Mutations in a minibinder against an unannotated Actinomycetales protein

A binder at this site had to fit a chemically mixed surface. The target, an unannotated protein from an Actinomycetales bacterium, presented nonpolar side chains among acidic groups and exposed backbone, spread over helices, strands and loops. Covering the nonpolar patches without leaving the polar groups short of water or hydrogen-bond partners was the central problem.

Target sequence: MAKAYEISVWKPHVGKRADFMKNWDEIAKIFKEIGVSDIKILEGVAGKDVGHIVIIQTFKNLTDNGKINDAIGENAKVKAWMKKHAKDDFATMISHDLYADA

Starting minibinder, 85 residues: SEEERVRAALRFLQSQVRYFIAFFKGNVSISLIIRFLRSAREVRKVESSEEVDKVIKTLTKAVREKAKSISDKEDKREAEEVLEE

Predicted starting complex, target first:
Amino acid sequence: MAKAYEISVWKPHVGKRADFMKNWDEIAKIFKEIGVSDIKILEGVAGKDVGHIVIIQTFKNLTDNGKINDAIGENAKVKAWMKKHAKDDFATMISHDLYADA
Amino acid sequence: SEEERVRAALRFLQSQVRYFIAFFKGNVSISLIIRFLRSAREVRKVESSEEVDKVIKTLTKAVREKAKSISDKEDKREAEEVLEE
């Protein structure tokens, strides 16, 4: 079965890039504990995403993606993270897409 | 299969509604919410269900609410356009 990828693009607010990255470092560890196969965090260097942060989450397949997303939505550590950071305003998600290997 | 991919698209959109739209709407751009809404409408064209209708209803409400607080004229126009569809 084809691997699946969620790709999100985030625009940090002025002066908030470090805070955003710190929050993401926390949640990325929890996502990996739940079962996300790999998480890559990229900085846009050229093209439409210059200055943006691009996050790529890899899953075993589309079924695994759905299963893990359900688990994330029910996970106590994720809920605690969301409560802790509910009022943070560090970046805007400007795209979020699901892909599978062709 | 096409059925597997359509089901995956629906589950993805449900997750966005439950997780990001519900809790982090201020951190999701209006244009992204509009794209989710359009994606849900495409899923409905292939597989109509109560689940996809709920996703569309929630995303439509989110577009209306977010549009009230945006000042960008292009974003407001896009929101109005998608709501007329």

All structures and binding changes were computed, not measured, and reflect how a structure prediction model judged each interface. Each design was made from the best one so far, called the parent, and compared with it. Residues belong to the binder unless identified as the target's.

The first design, R11->E/S15->N in helix 1, ranked about the same as the starting sequence. R11 had formed a salt bridge with target D70 and a hydrogen bond to the backbone of target G66, while S15 had rested against target N69. Both replacements only grazed this target helix. Reversing a charge near an aspartate might seem costly, but the result suggested that these polar contacts contributed little. The parent was retained.

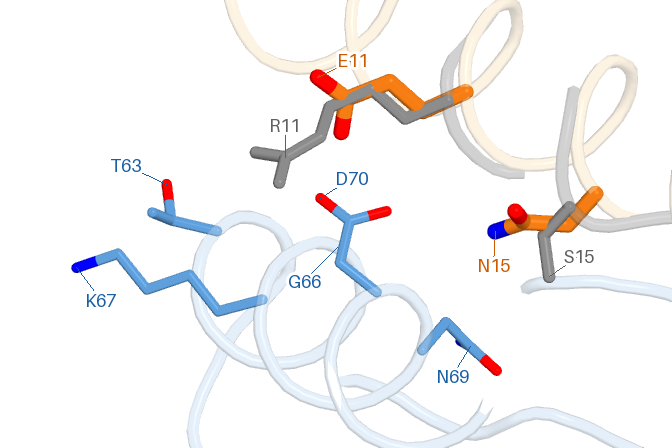
R11->E/S15->N near target G66, N69 and D70, with old side chains in gray, new ones in orange and target residues in blue. Throughout, dashed lines are the polar contacts of just the one model drawn; the text goes by what most predictions agree on, which may be fewer bonds.

F20->Y/L32->A ranked better than the parent. In helix 1, Y20 kept the contacts of phenylalanine with target M93 and H96 and also reached target W10. In helix 2, the small alanine largely withdrew from target M93, I94 and S95. Nearby, V28 met target M93 and S29 gained a hydrogen bond to the backbone of target I94, while F23 reached target A86. Removing bulk may have let the binder loop settle against the target strand, although neither mutation was tested alone. Both were carried forward.

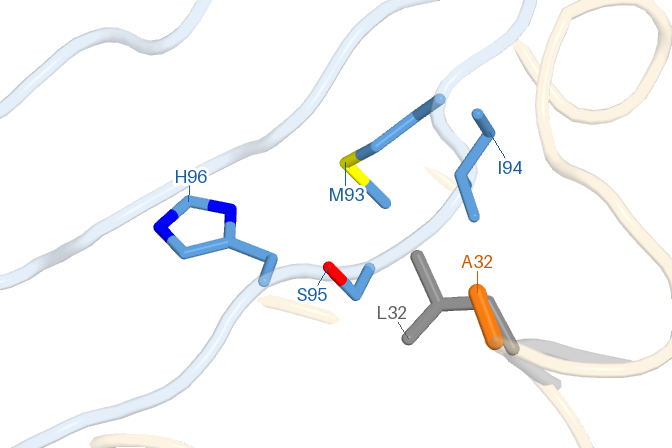
L32->A beside target M93, I94, S95 and H96.

Predicted affinity was lower with F12->M/F23->R, both in helix 1, and the pair was discarded. M12 still met target H96, D97 and L98 but no longer E6, and R23 kept target M82 while losing A86. Other contacts shifted along the helix and loop. A flexible methionine may have filled the space less well than a flat ring, but a charge beside the nonpolar target M82 could also have contributed.

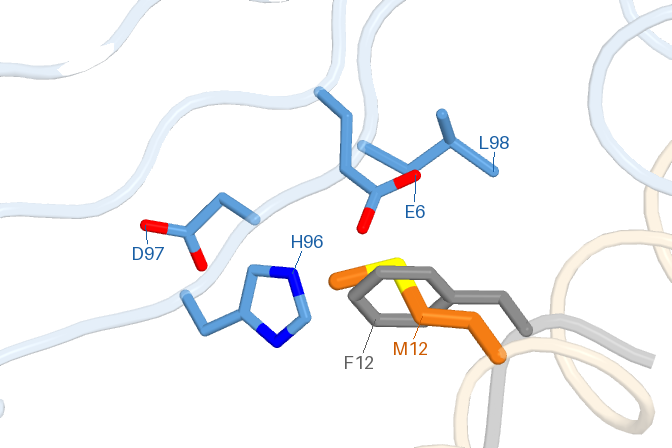
F12->M among target E6, H96, D97 and L98.

The design F12->N/Y20->L ranked far lower than the parent and was dropped. Of the target strand residues that F12 had covered, the small, polar asparagine retained only L98. L20 made no lasting contact, whereas tyrosine had met target W10, M93 and H96. Losing aromatic cover around target H96 was a plausible cause, though the share of each mutation was unresolved.

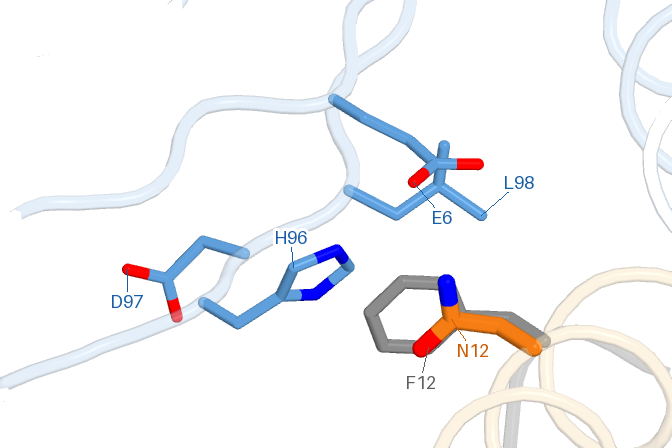
F12->N with target E6, H96, D97 and L98.

A8->L/A32->V left predicted affinity essentially unchanged, and the parent stayed. L8 in helix 1 lay against target L62, as alanine had. V32 restored packing against target M93, I94 and S95, while contacts elsewhere slipped, including that of F12 with target D97. Extra nonpolar bulk at these two positions together brought no apparent net benefit.

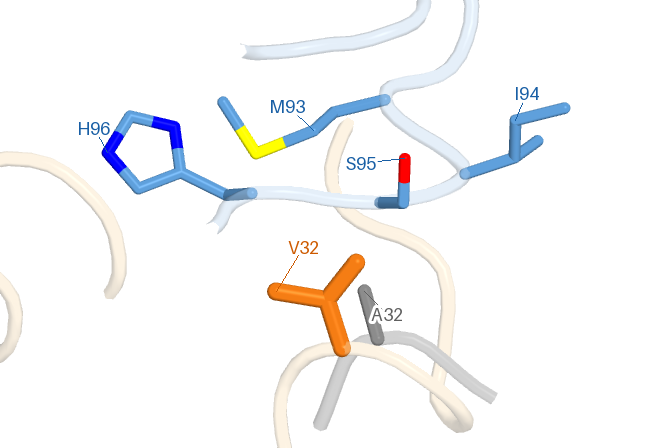
A32->V alongside target M93, I94, S95 and H96.

S31->P, in helix 2, ranked level with the parent and was not kept. Serine had only brushed target I94, and proline had no consistent partner. In the loop, N27 exchanged hydrogen bonds with target D89 and A91 for one to the backbone of target D88, suggesting that it had alternative arrangements of similar value.

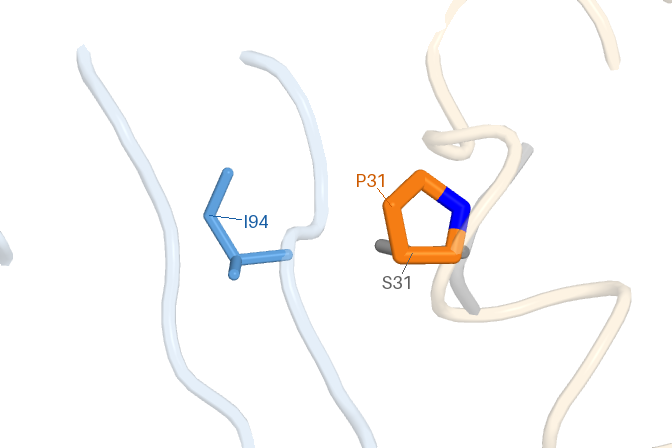
S31->P near target I94.

The helix 1 mutation R18->L was expected neither to help nor to hurt, so the parent remained. Arginine had skimmed target N69, D70 and G73, and leucine lightly met only the last, consistent with a position at the rim. Y20 also lost its packing against target W10 and M93, which cautioned against crediting the earlier improvement to the contact with target W10.

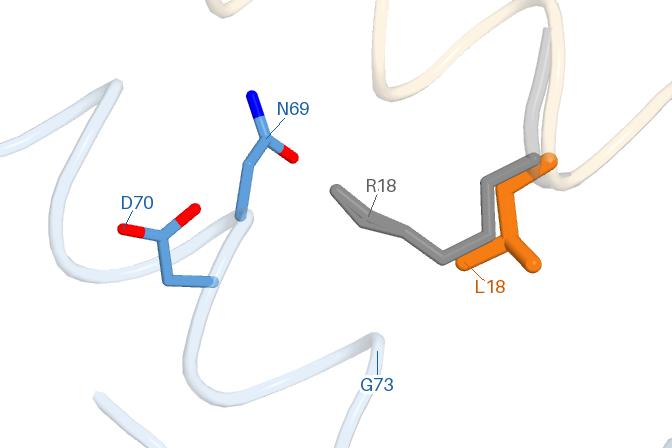
R18->L opposite target N69, D70 and G73.

S31->F/F36->N, both in helix 2, was expected to reduce affinity sharply and was rejected. F31 found no stable contact. F36 had lain against target M93 and H96, whereas asparagine scarcely reached the histidine. Y19 and Y20 lost packing too, and a new salt bridge from R35 to target D97 did not compensate. Since position 31 had tolerated proline, removal of the ring at 36 was the likelier cause, although it was not isolated.

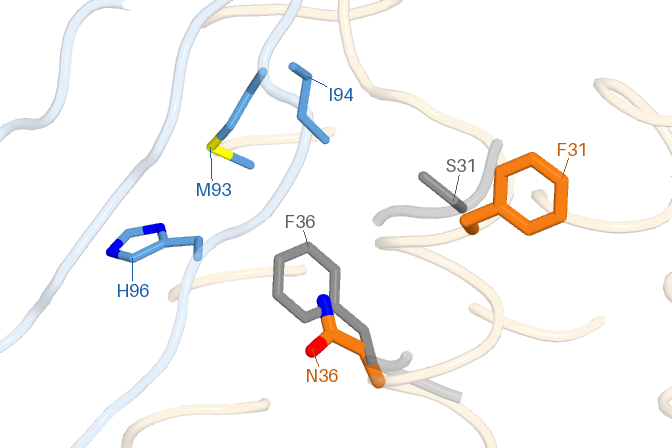
S31->F/F36->N with target M93, I94 and H96.

With E4->H, near the start of helix 1, the design ranked higher and became the parent. Glutamate had hydrogen-bonded to target T63, while histidine instead leaned against target L62. This single mutation suggested that a largely uncharged ring beside leucine suited the site better than a carboxylate, whose hydrogen bond competes with water. The gain came despite F23 losing contact with target A86.

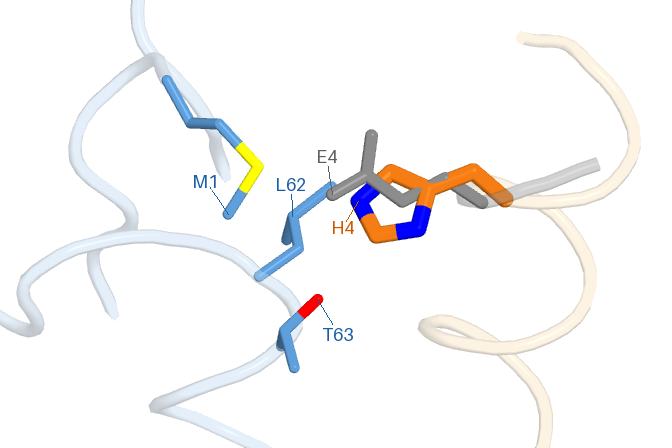
E4->H beside target M1, L62 and T63.

Y19->R/N27->D made no appreciable difference to the ranking and was not adopted. In helix 1, Y19 had contacted target M82 and hydrogen-bonded to the backbone of target G73, whereas arginine bonded to target N69. D27 lost the bond to target D88 and placed a negative charge near target D89. Its backbone hydrogen bond with target M93 survived, which may explain why the loop tolerated an unfavorable neighbor.

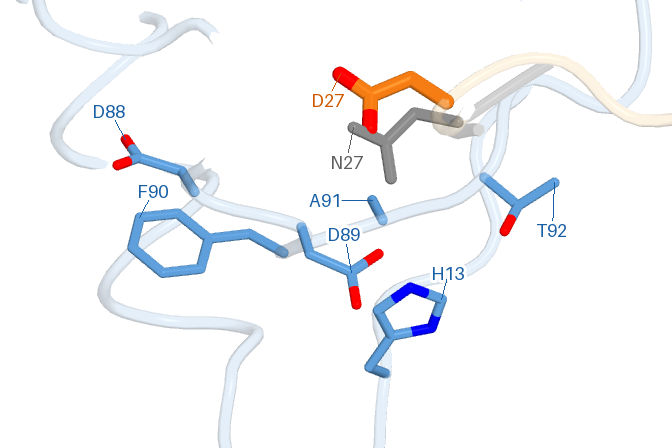
N27->D near target H13, D88, D89 and A91.

F36->W/S48->P was expected to enhance affinity, and both mutations passed into the new parent. Tryptophan preserved the packing against target M93 and H96 and added a hydrogen bond to the backbone of that histidine. Its indole offers both a broad ring and an NH donor, which phenylalanine lacks. Loop position 48 had no sustained target contact before or after, so W36 was the more probable source of the gain, though an effect of proline on the binder's fold could not be excluded.

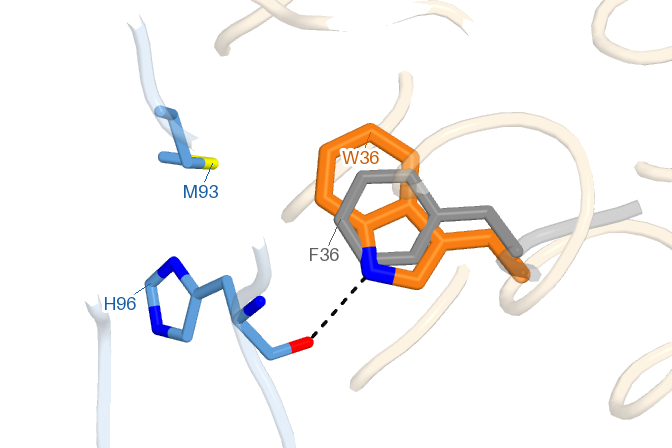
F36->W against target M93 and H96.

The design Y19->F/F24->R ranked alongside this parent and did not replace it. F19 kept target M82 but lost target I72, which the parent's tyrosine had reached. F24, in helix 1, had no steady partner in this parent, while arginine hydrogen-bonded to the backbone of target H85. V28 lost its packing against target M93. These changes were either minor or offset one another.

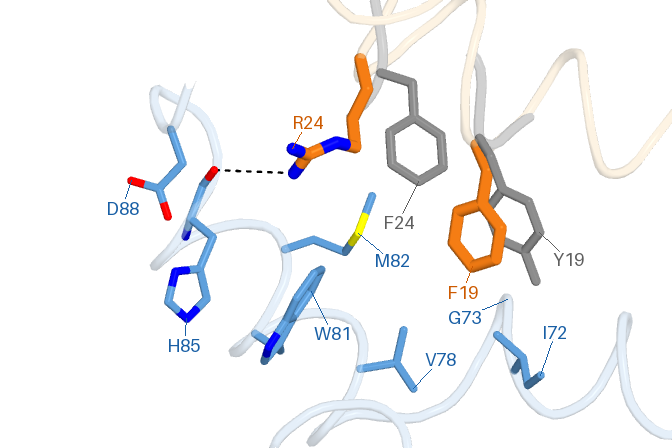
Y19->F/F24->R near target I72, W81, M82 and H85.

Predicted affinity was similar after R5->K in helix 1, and the parent was kept. Arginine had made glancing contact with target L62 and D101, and lysine only with the leucine. F24 gained contact with target W81. The mutation conserved a long, positive side chain at a peripheral position, which fitted the neutral outcome.

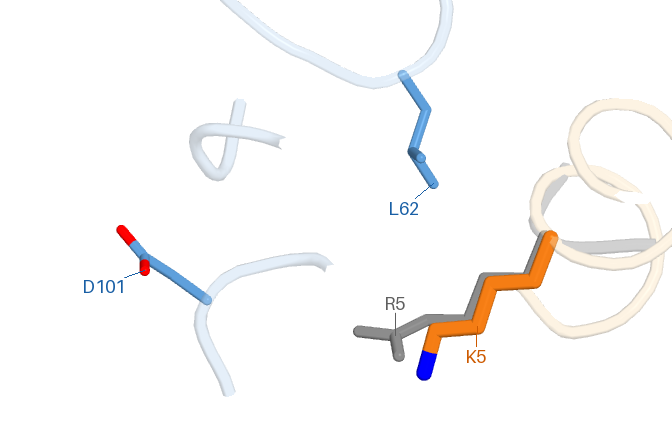
R5->K with target L62 and D101.

The loop mutation N27->M ranked about equal to the parent and was set aside. Methionine gave up the hydrogen bond to the backbone of target D88 and lay against target W10 instead, while Y19 lost target I72. The backbone bond to target M93 persisted, as it had with aspartate, suggesting that main-chain placement mattered more here than side-chain polarity.

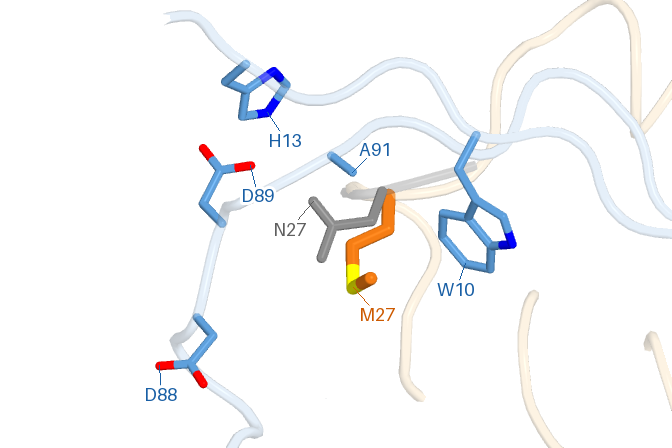
N27->M near target W10, D88, D89 and A91.

F12->L/Y19->I ranked far worse and was discarded. Leucine retained target E6 and L98 but lost target H96 and D97, and isoleucine kept target M82 without I72. The bond from R11 to target G66 and the packing of V28 against target M93 also disappeared. Because other replacements at 19 had been tolerated, the result pointed toward position 12, where nonpolar character alone appeared insufficient. A cost from beta-branched isoleucine in the helix remained possible.

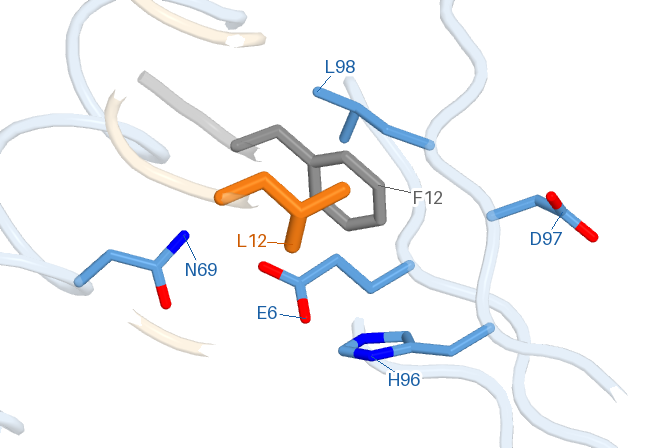
F12->L among target E6, H96, D97 and L98.

For N27->M/E80->A, predicted affinity stayed close to that of the parent, which was retained. M27 again traded the bond to target D88 for contact with target W10 and preserved its backbone pairing with target M93. Position 80, in helix 4, did not engage the target with either side chain, and removing its charge had no evident effect.

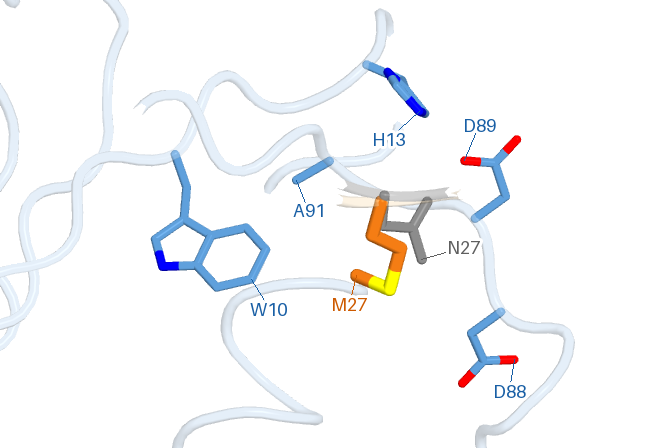
N27->M with target W10, H13, D88 and D89.

Y19->F/S31->E ranked neither clearly higher nor lower and was not carried forward. F19 again held target M82 and released target I72, while E31, like serine, only grazed target I94. Together with the earlier design containing F19, this suggested that the tyrosine hydroxyl was dispensable.

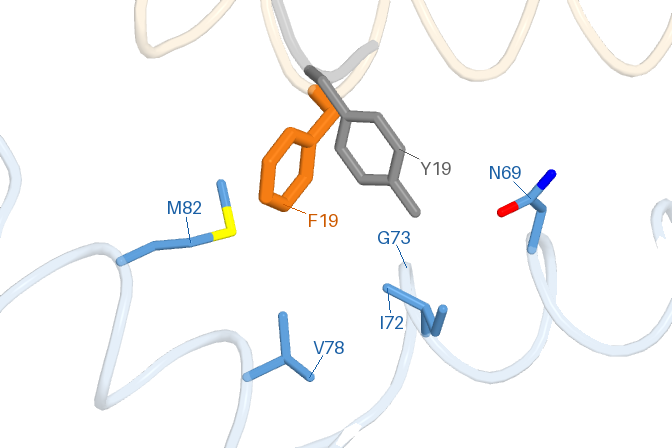
Y19->F beside target I72, G73, V78 and M82.

Predicted affinity was much lower for F12->M/S31->K, and the parent stood. Methionine reached target E6, D97 and L98 but not H96. K31 lost the faint contact with target I94, and V28 no longer packed against target M93. Position 12 was again the likelier cause. However, M12 had kept target H96 in the earlier, less severe decline, so loss of that contact could not explain every case, and the overall fit of the ring was the more consistent inference.

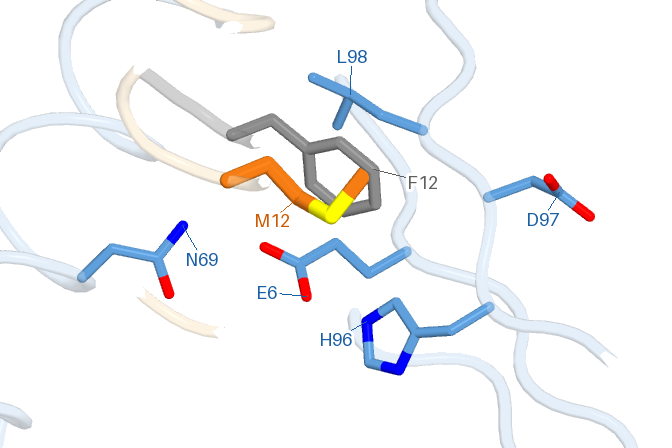
F12->M near target E6, H96, D97 and L98.

The best design overall carried E4->H/F20->Y/L32->A/F36->W/S48->P. It ranked far better than the starting minibinder, and its interface was predicted with confidence.

Final sequence: SEEHRVRAALRFLQSQVRYYIAFFKGNVSISAIIRWLRSAREVRKVEPSEEVDKVIKTLTKAVREKAKSISDKEDKREAEEVLEE

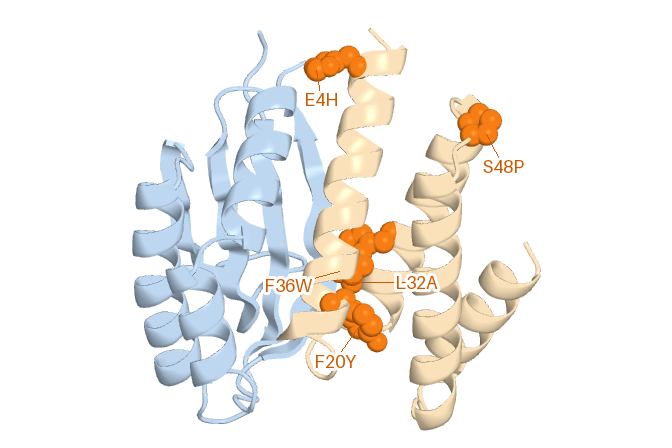
The final complex, with the target in pale blue, the binder in pale orange and side chains that differ from the start as orange spheres.

Taken together, the predictions favored aromatic side chains around target H96. Phenylalanine at binder position 12 spanned target E6, H96, D97 and L98, and tryptophan at 36 combined packing against target M93 and H96 with a hydrogen bond to the target backbone. Q16 also bonded to target H96 but was never varied. The loop from 27 to 29 paired its backbone with target M93, and histidine was preferred to glutamate at 4, beside target L62. Tyrosine at 20 and a small residue at 32 were favored as a pair, although neither was among the steady contacts of the final model.

The predictions were largely indifferent to the mutations tried at binder positions 5, 8, 11, 15, 18, 24 and 27, and they tolerated several at 19 and 31. What they disfavored was removing the central rings: every design with methionine, leucine or asparagine at 12, or asparagine at 36, ranked lower, though each also carried a second mutation.